# Fitting a minibinder to a DUF385 protein, one side chain at a time

The surface this 94-residue minibinder covers on its target, a DUF385 domain-containing protein, is built largely from strands and loops. It offers two tryptophans, a phenylalanine and some isoleucines for packing, alongside acidic side chains and backbone groups available for hydrogen bonding.

Target sequence: MSLTDRESSISNPSQRGSSLKHSKHQFLYLTTEGWKTKTPHRIEIWYIRHQERFYLISQYRDEGHWVQNIKNHPRVTFEVDSDKYVGLGRVVDADDEPELAKKITELMEAKYQWSDGLIIELRPEPGTEQK

Starting binder: QNMTYDELFDKIVNELVDFFGENGVDLSKAAATGDLEVILEEIAKQKDGLAIFDEFEKKAKEKYKERPVTVGQMLAMMKKEIKKYKKEYEAANQ

Computed backbone of the complex, before any changes:
């Protein structure tokens, strides 16, 4: 049994105005297939929505295993706000799609004040959204 | 059960404030505002603020190594903002 006085501290009405103003967002949960292991790998990550698609930023480009997994097996599943999707992940090349890359960067900066990295697009397949 | 985004971020910021206190930098007034930007601005004014933040970052990445992508993004954003405020603060005080 865990008695956590922290909850009463956190929920103290006098601290309502002290909630950090940085966040009003939830995570996207991405599941990719490990290219060596063939087992699912689940991450939680910042995202933005744009034109019925979802966009992520990989801070270290190819250092993250999740990006490598997408490159080897683009079919992924992901969850946003209790909605579940099956879709296709791809790297967005800023040289090939400069207007899209610019727009995603603007949206990430507006939402998170951060946009540094490799852009990944998740495109939901039609009819795969579930709750 | 995993913490929500807000719970994790608040926890990390509270740990950051505590870590600076352990290093002789009292951020309690800034933290009382409830505004992350105020906290990061105060860190940026400290001569050793980035060095102390780098040490915190190393510890936080180890502590939260099961959530490395999310924690990495949060810390990267904070460091970027500290650097921005540091540049602005130095320019304003020439």
């Amino acid at each position: 049994m865990s008695l956590t006085d922290r909850e009463s501290s956190i929920s103290n009405p006098s601290q309502r105005g002290s909630s950090l103003k940085h966040s009003k967002h939830q995570f996207l949960y991405l599941t990719t297939e490990g290219w060596k292991t063939k087992t699912p790998h689940r991450i939680e990550i910042w995202y933005i929505r744009h034109q019925e698609r979802f966009y992520l930023i990989s801070q270290y480009r190819d250092e993250g295993h999740w990006v490598q997994n997408i490159k080897n097996h683009p079919r992924v599943t992901f969850e946003v706000d209790s909605d579940k999707y099956v879709g296709l992940g791809r790297v967005v090349d800023a040289d090939d799609e400069p207007e899209l890359a610019k727009k995603i960067t603007e949206l990430m900066e507006a939402k998170y004040q951060w946009s540094d990295g490799l852009i990944i697009e998740l495109r939901p397949e039609p009819g795969t959204e579930q709750k | 059960q995993n913490m929500t985004y807000d719970e994790l971020f608040d926890k990390i910021v509270n740990e950051l404030v505590d870590f600076f206190g352990e290093n002789g930098v009292d951020l309690s007034k800034a933290a009382a505002t409830g505004d992350l930007e105020v906290i990061l601005e105060e860190i940026a004014k400290q001569k050793d603020g980035l060095a102390i933040f780098d040490e915190f970052e190393k510890k936080a990445k180890e502590k939260y190594k099961e959530r490395p992508v999310t924690v990495g993004q949060m810390l990267a954003m904070m460091k970027k903002e500290i650097k921005k405020y540091k540049k602005e603060y130095e320019a304003a005080n020439q």

Most starting contacts come from the binder's fifth helix, which lies across target residues I43 to W46 and reaches W114. Its first helix adds packing around target H22, S23 and F27.

All structures here are computed, as is every verdict on whether a mutation strengthens, weakens or preserves binding; nothing is measured. Each variant is compared with the baseline, the best design so far.

## 1. What does Q73→E do?

Binder Q73, in helix 5, hydrogen bonds to the target backbone at W46 and I57 and rests against target W46 and W114.

Result: The variant ranks far worse, and no reliable pose emerges. Glutamate keeps glutamine's shape but loses its hydrogen bond donor, and probably puts a charge in a sheltered spot.

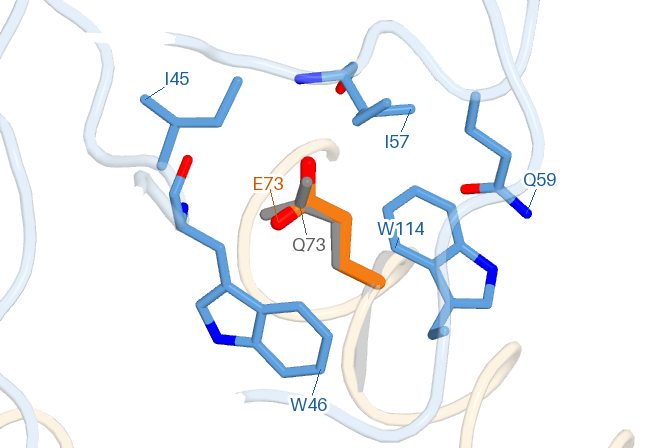
Q73→E overlaid on the baseline pose near target W46, I57 and W114, with the old side chain gray, the new one orange and the target blue. In every panel, a dashed line is a polar contact in that particular model; some don't hold up in repeat predictions, and the text doesn't count them.

## 2. How does I39→P fare?

Binder I39 sits in helix 3, without consistent target contact.

Result: Predicted binding is greatly reduced, and the binder's placement is uncertain. Proline lacks the backbone NH that helices rely on, so the damage is probably to the binder's own fold.

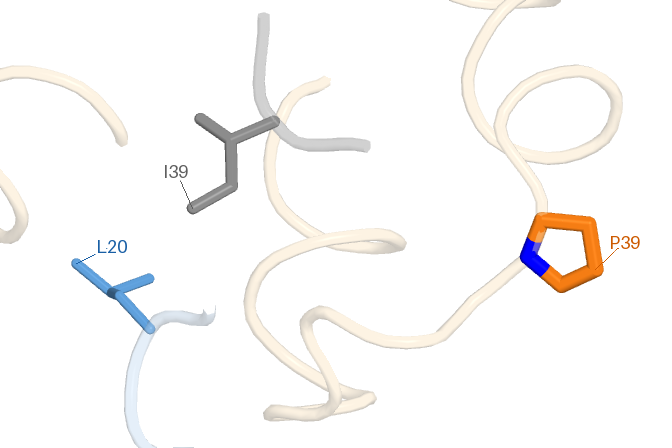
I39→P overlaid on the baseline pose, near target L20.

## 3. What happens with Q73→H?

Histidine puts a polar ring in place of the amide that bonds to target W46 and I57.

Result: The mutation is predicted to be very harmful, leaving no trustworthy model of the complex. Histidine can hydrogen bond, but its rigid ring may not reach both backbone partners.

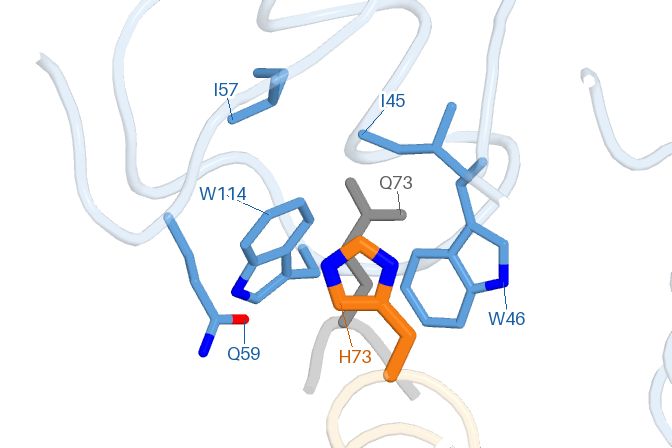
Q73→H beside target W46, I57 and W114.

## 4. What is the effect of K80→L?

Binder K80, in helix 5, forms a salt bridge with target E109.

Result: This variant is predicted to bind much more weakly, with its pose unresolved. Uncharged leucine cannot keep the salt bridge, a likely cause.

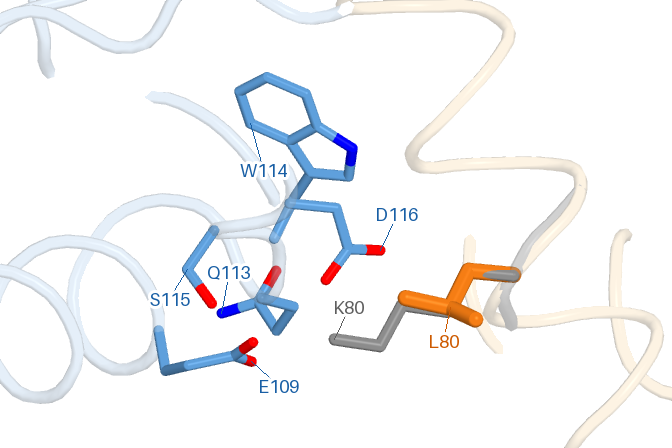
K80→L overlaid on the baseline pose, near target E109 and W114.

## 5. Where does Q73→I rank?

Isoleucine replaces the binder glutamine lying against target W46 and W114 with a branched hydrocarbon.

Result: It ranks worse and cannot be placed with confidence. A greasy side chain generally suits tryptophans, but apparently does not make up for the amide's hydrogen bonds.

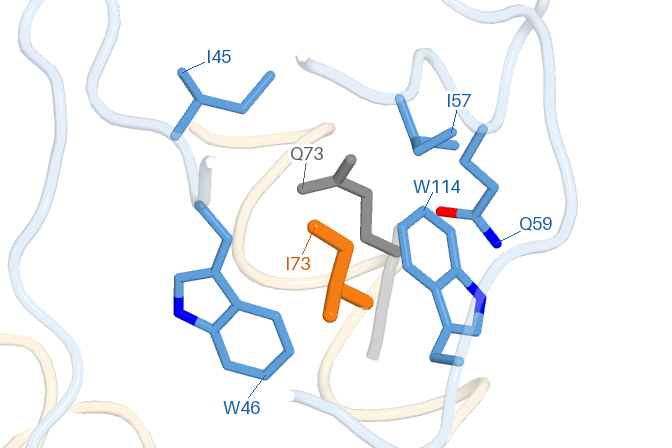
Q73→I with target I45, W46, I57 and W114.

## 6. What does F9→H do?

Binder F9, in helix 1, leans against target H22.

Result: The mutation is computed to be unfavorable, and the bound arrangement is unclear. The smaller, more polar ring may pack less well, either against the target or within the binder.

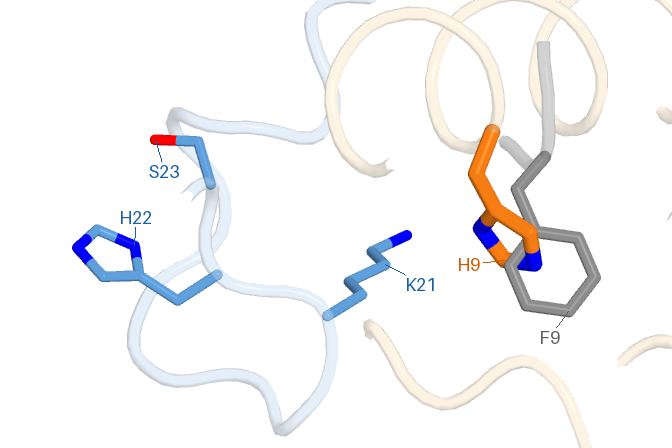
F9→H near target K21, H22 and S23.

## 7. How does Q73→D compare?

Aspartate is acidic and one carbon shorter than the glutamine that reaches the backbone of target W46 and I57.

Result: Predicted binding is sharply reduced, with no dependable pose. Aspartate likely shares glutamate's problems, a charge and no donor, with less reach besides.

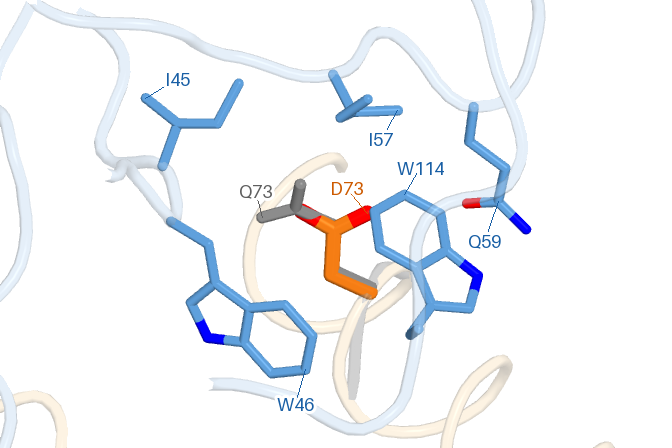
Q73→D overlaid on the baseline pose, among target W46, I57 and W114.

## 8. What happens with E81→N?

Binder E81, in helix 5, only grazes target Q113.

Result: The variant ranks far better and becomes the baseline. N81 hydrogen bonds to the backbone of target Q113, plausibly using a donor that glutamate lacks.

The pose also shifts, so that bond may not be the whole explanation. Binder Y5 gains packing against target Y112, and binder G34 makes a backbone-to-backbone hydrogen bond with target K21. Binder K61 and T70 lose their hydrogen bonds to target Y60 and E44, respectively.

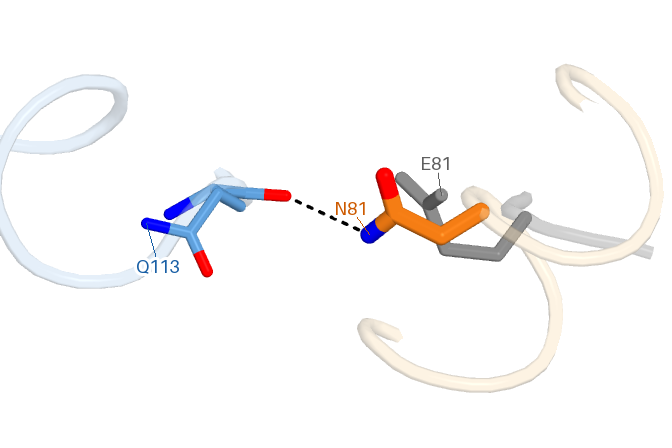
E81→N next to target Q113.

## 9. What is the effect of Q73→F?

With N81 in place, phenylalanine brings an aromatic ring to the binder position touching target W46, I57 and W114.

Result: The change is computed to be strongly unfavorable, and no convincing complex is found. The ring cannot reproduce the amide's hydrogen bonds and may be too bulky.

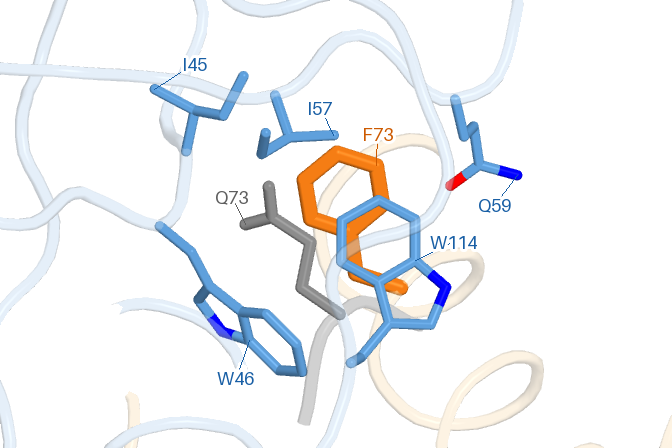
Q73→F among target W46, I57, Q59 and W114.

## 10. How does E41→K fare?

This mutation reverses a charge in binder helix 3, where E41 has no lasting contact with the target.

Result: Predicted binding is improved, and K41 joins N81 in the baseline. The lysine makes no persistent target contact either, and binder F9 loses its packing against target H22. The contacts do not explain the gain; a better overall charge balance is one possibility.

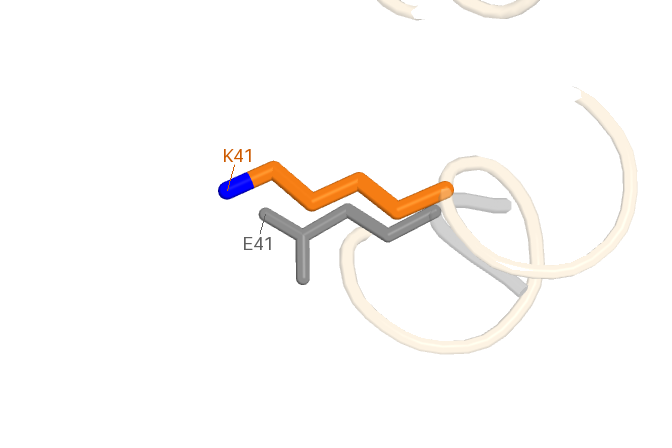
E41→K, with no target residue close enough to show.

## 11. What does L36→M do?

Binder L36, in helix 3, touches target L3 near the start of that chain.

Result: The swap is predicted to be harmless but no real help, so L36 stays. Methionine holds no regular target contact, suggesting that the touch on L3 contributes little.

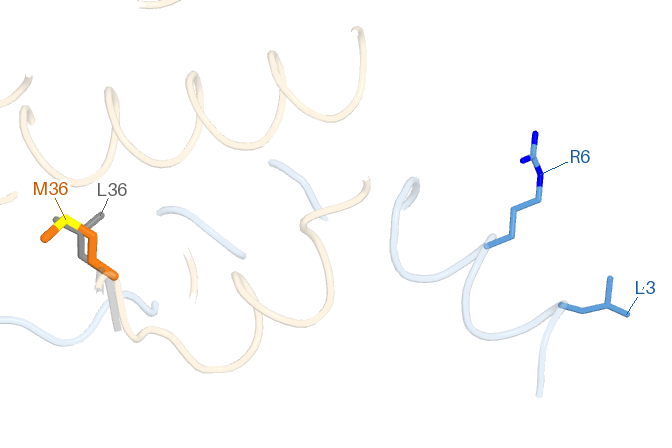
L36→M near target L3 and R6.

## 12. Where does T33→S rank?

Binder T33, in helix 2, has no stable partner on the target.

Result: It ranks about level with the baseline and is not kept. Serine also stays off the target, while binder D6 picks up a contact with target K24. Threonine's extra methyl group seems dispensable.

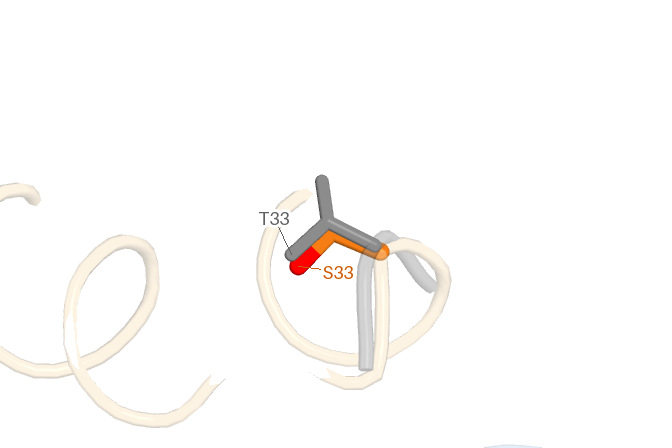
T33→S, with no target residue within drawing range.

## 13. What happens with Q73→M?

Flexible, nonpolar methionine is about the size of the glutamine that bonds to target W46 and I57.

Result: The variant is predicted to bind far more weakly. M73 packs against target I45, W46 and W114, but both hydrogen bonds are gone. Elsewhere, binder F9 regains target H22, binder T70 bonds again to the backbone of target E44, and binder Y5 loses target Q26. Since the tryptophan packing survives, the missing amide is the likeliest cause.

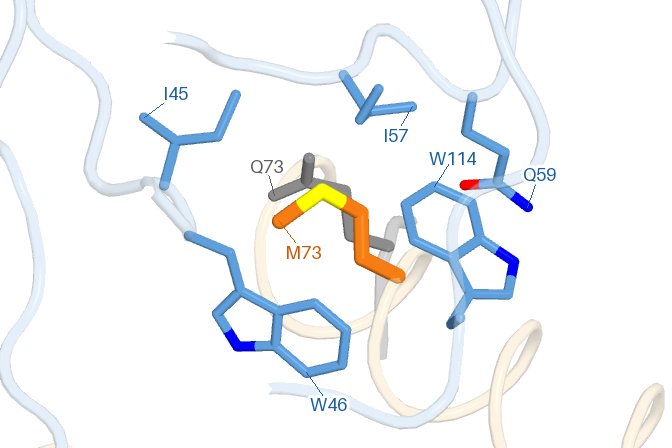
Q73→M with target I45, W46, I57 and W114.

## 14. How does T70→I compare?

Binder T70, in helix 5, sits against target F27 and E44, and in this baseline makes no hydrogen bond to either.

Result: The mutation is predicted to be helpful and is carried forward. I70 packs along target E44, I45 and W46, and its backbone hydrogen bonds to that of E44. A larger nonpolar side chain probably covers this strand better.

The binder also repositions. Its Y5 and K61 gain hydrogen bonds to target W46 and Y60, respectively, and its Q73 backbone bonds to target Q59. Binder Y5 leaves target H25 and Y112, and binder G34 loses its bond to target K21.

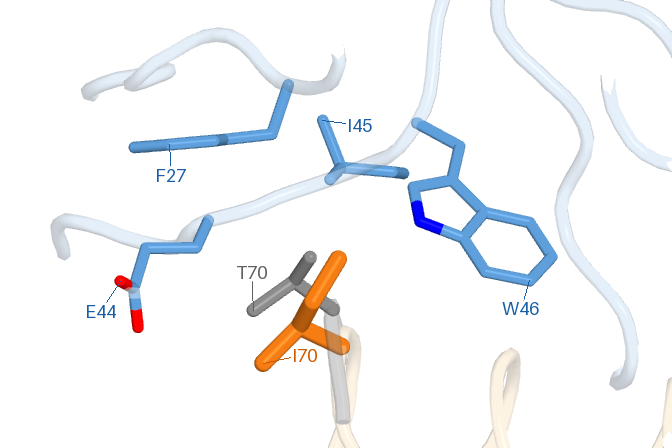
T70→I beside target F27, E44, I45 and W46.

## 15. What is the effect of D10→E?

Binder D10, in helix 1, makes no sustained target contact. Glutamate keeps its charge and adds a carbon.

Result: Predicted binding is essentially unchanged, and the baseline stands. The pose moves, but the longer acid still finds no steady partner.

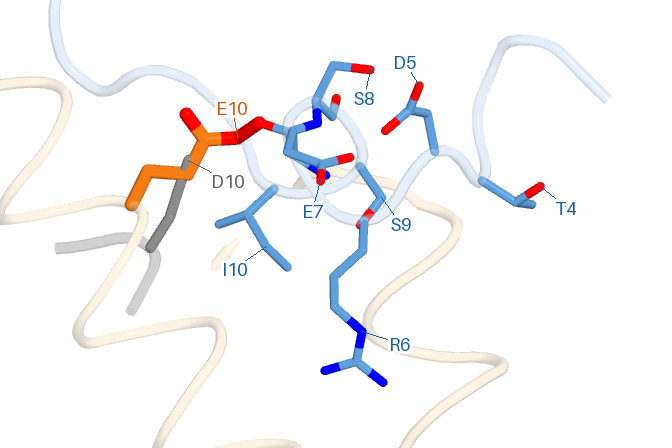
D10→E near the target segment from T4 to I10.

## 16. What does D10→Q do?

Glutamine replaces the same unpaired binder aspartate with a longer, neutral side chain.

Result: The mutation is computed to be neutral and is not adopted. In a shifted pose, Q10 meets target S14 and Q15, contacts that apparently add little.

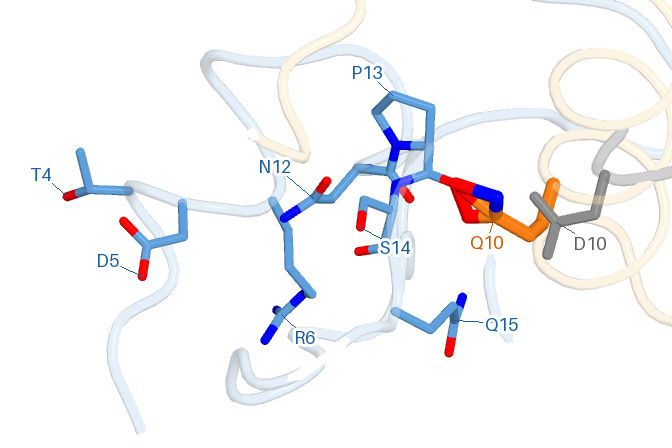
D10→Q with target residues including S14 and Q15.

## 17. How does G34→F fare?

Binder G34 lies in a loop and currently has no consistent target contact.

Result: The variant ranks about the same, so glycine remains. F34 rests against target Q15, but this polar, possibly flexible stretch may offer a ring little to grip.

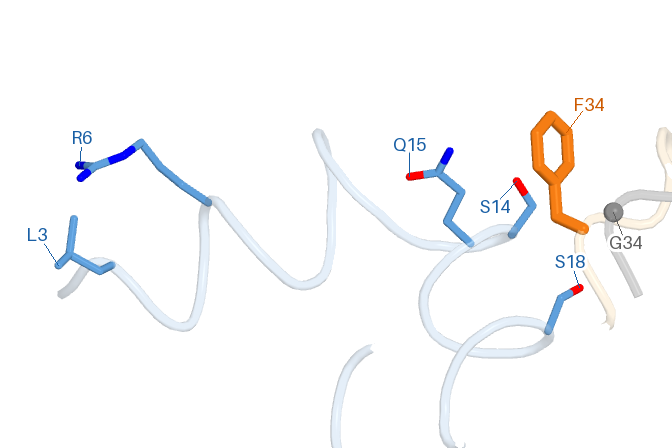
G34→F near target S14, Q15 and S18.

## The top-ranked design

The best design carries E41→K + T70→I + E81→N. It ranks far better than the start, and its interface is predicted with confidence.

Final sequence: QNMTYDELFDKIVNELVDFFGENGVDLSKAAATGDLEVILKEIAKQKDGLAIFDEFEKKAKEKYKERPVIVGQMLAMMKKNIKKYKKEYEAANQ

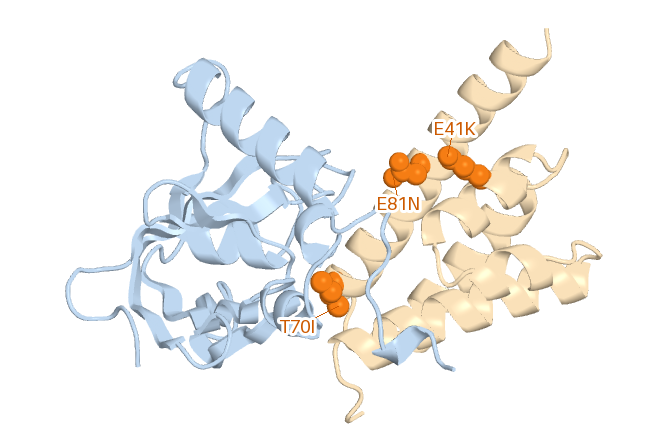
The final complex, with the target pale blue, the binder pale orange and the mutated side chains as orange spheres.

## What this target wants from a binder

The predictions favor an interface carried by binder helix 5, with glutamine at 73 bonding to the backbone of target W46 and I57. Around it they favor nonpolar side chains: binder V69 and I70 along the target strand from I43 to I45, and binder A76 and M77 at the tryptophans. Further along, they favor lysine at 80 for target E109 and asparagine at 81 for the backbone of target Q113.

In the final model, binder Y5, D6, K61 and R67 add polar links to target W46, S23, Y60 and E44, respectively. Away from the interface, lysine outranks glutamate at binder position 41.

The predictions argue against replacing binder Q73 with acidic, aromatic or aliphatic residues, and against leucine at 80, histidine at 9 and proline within helix 3. They show little reward for reaching toward target L3, S14 or Q15.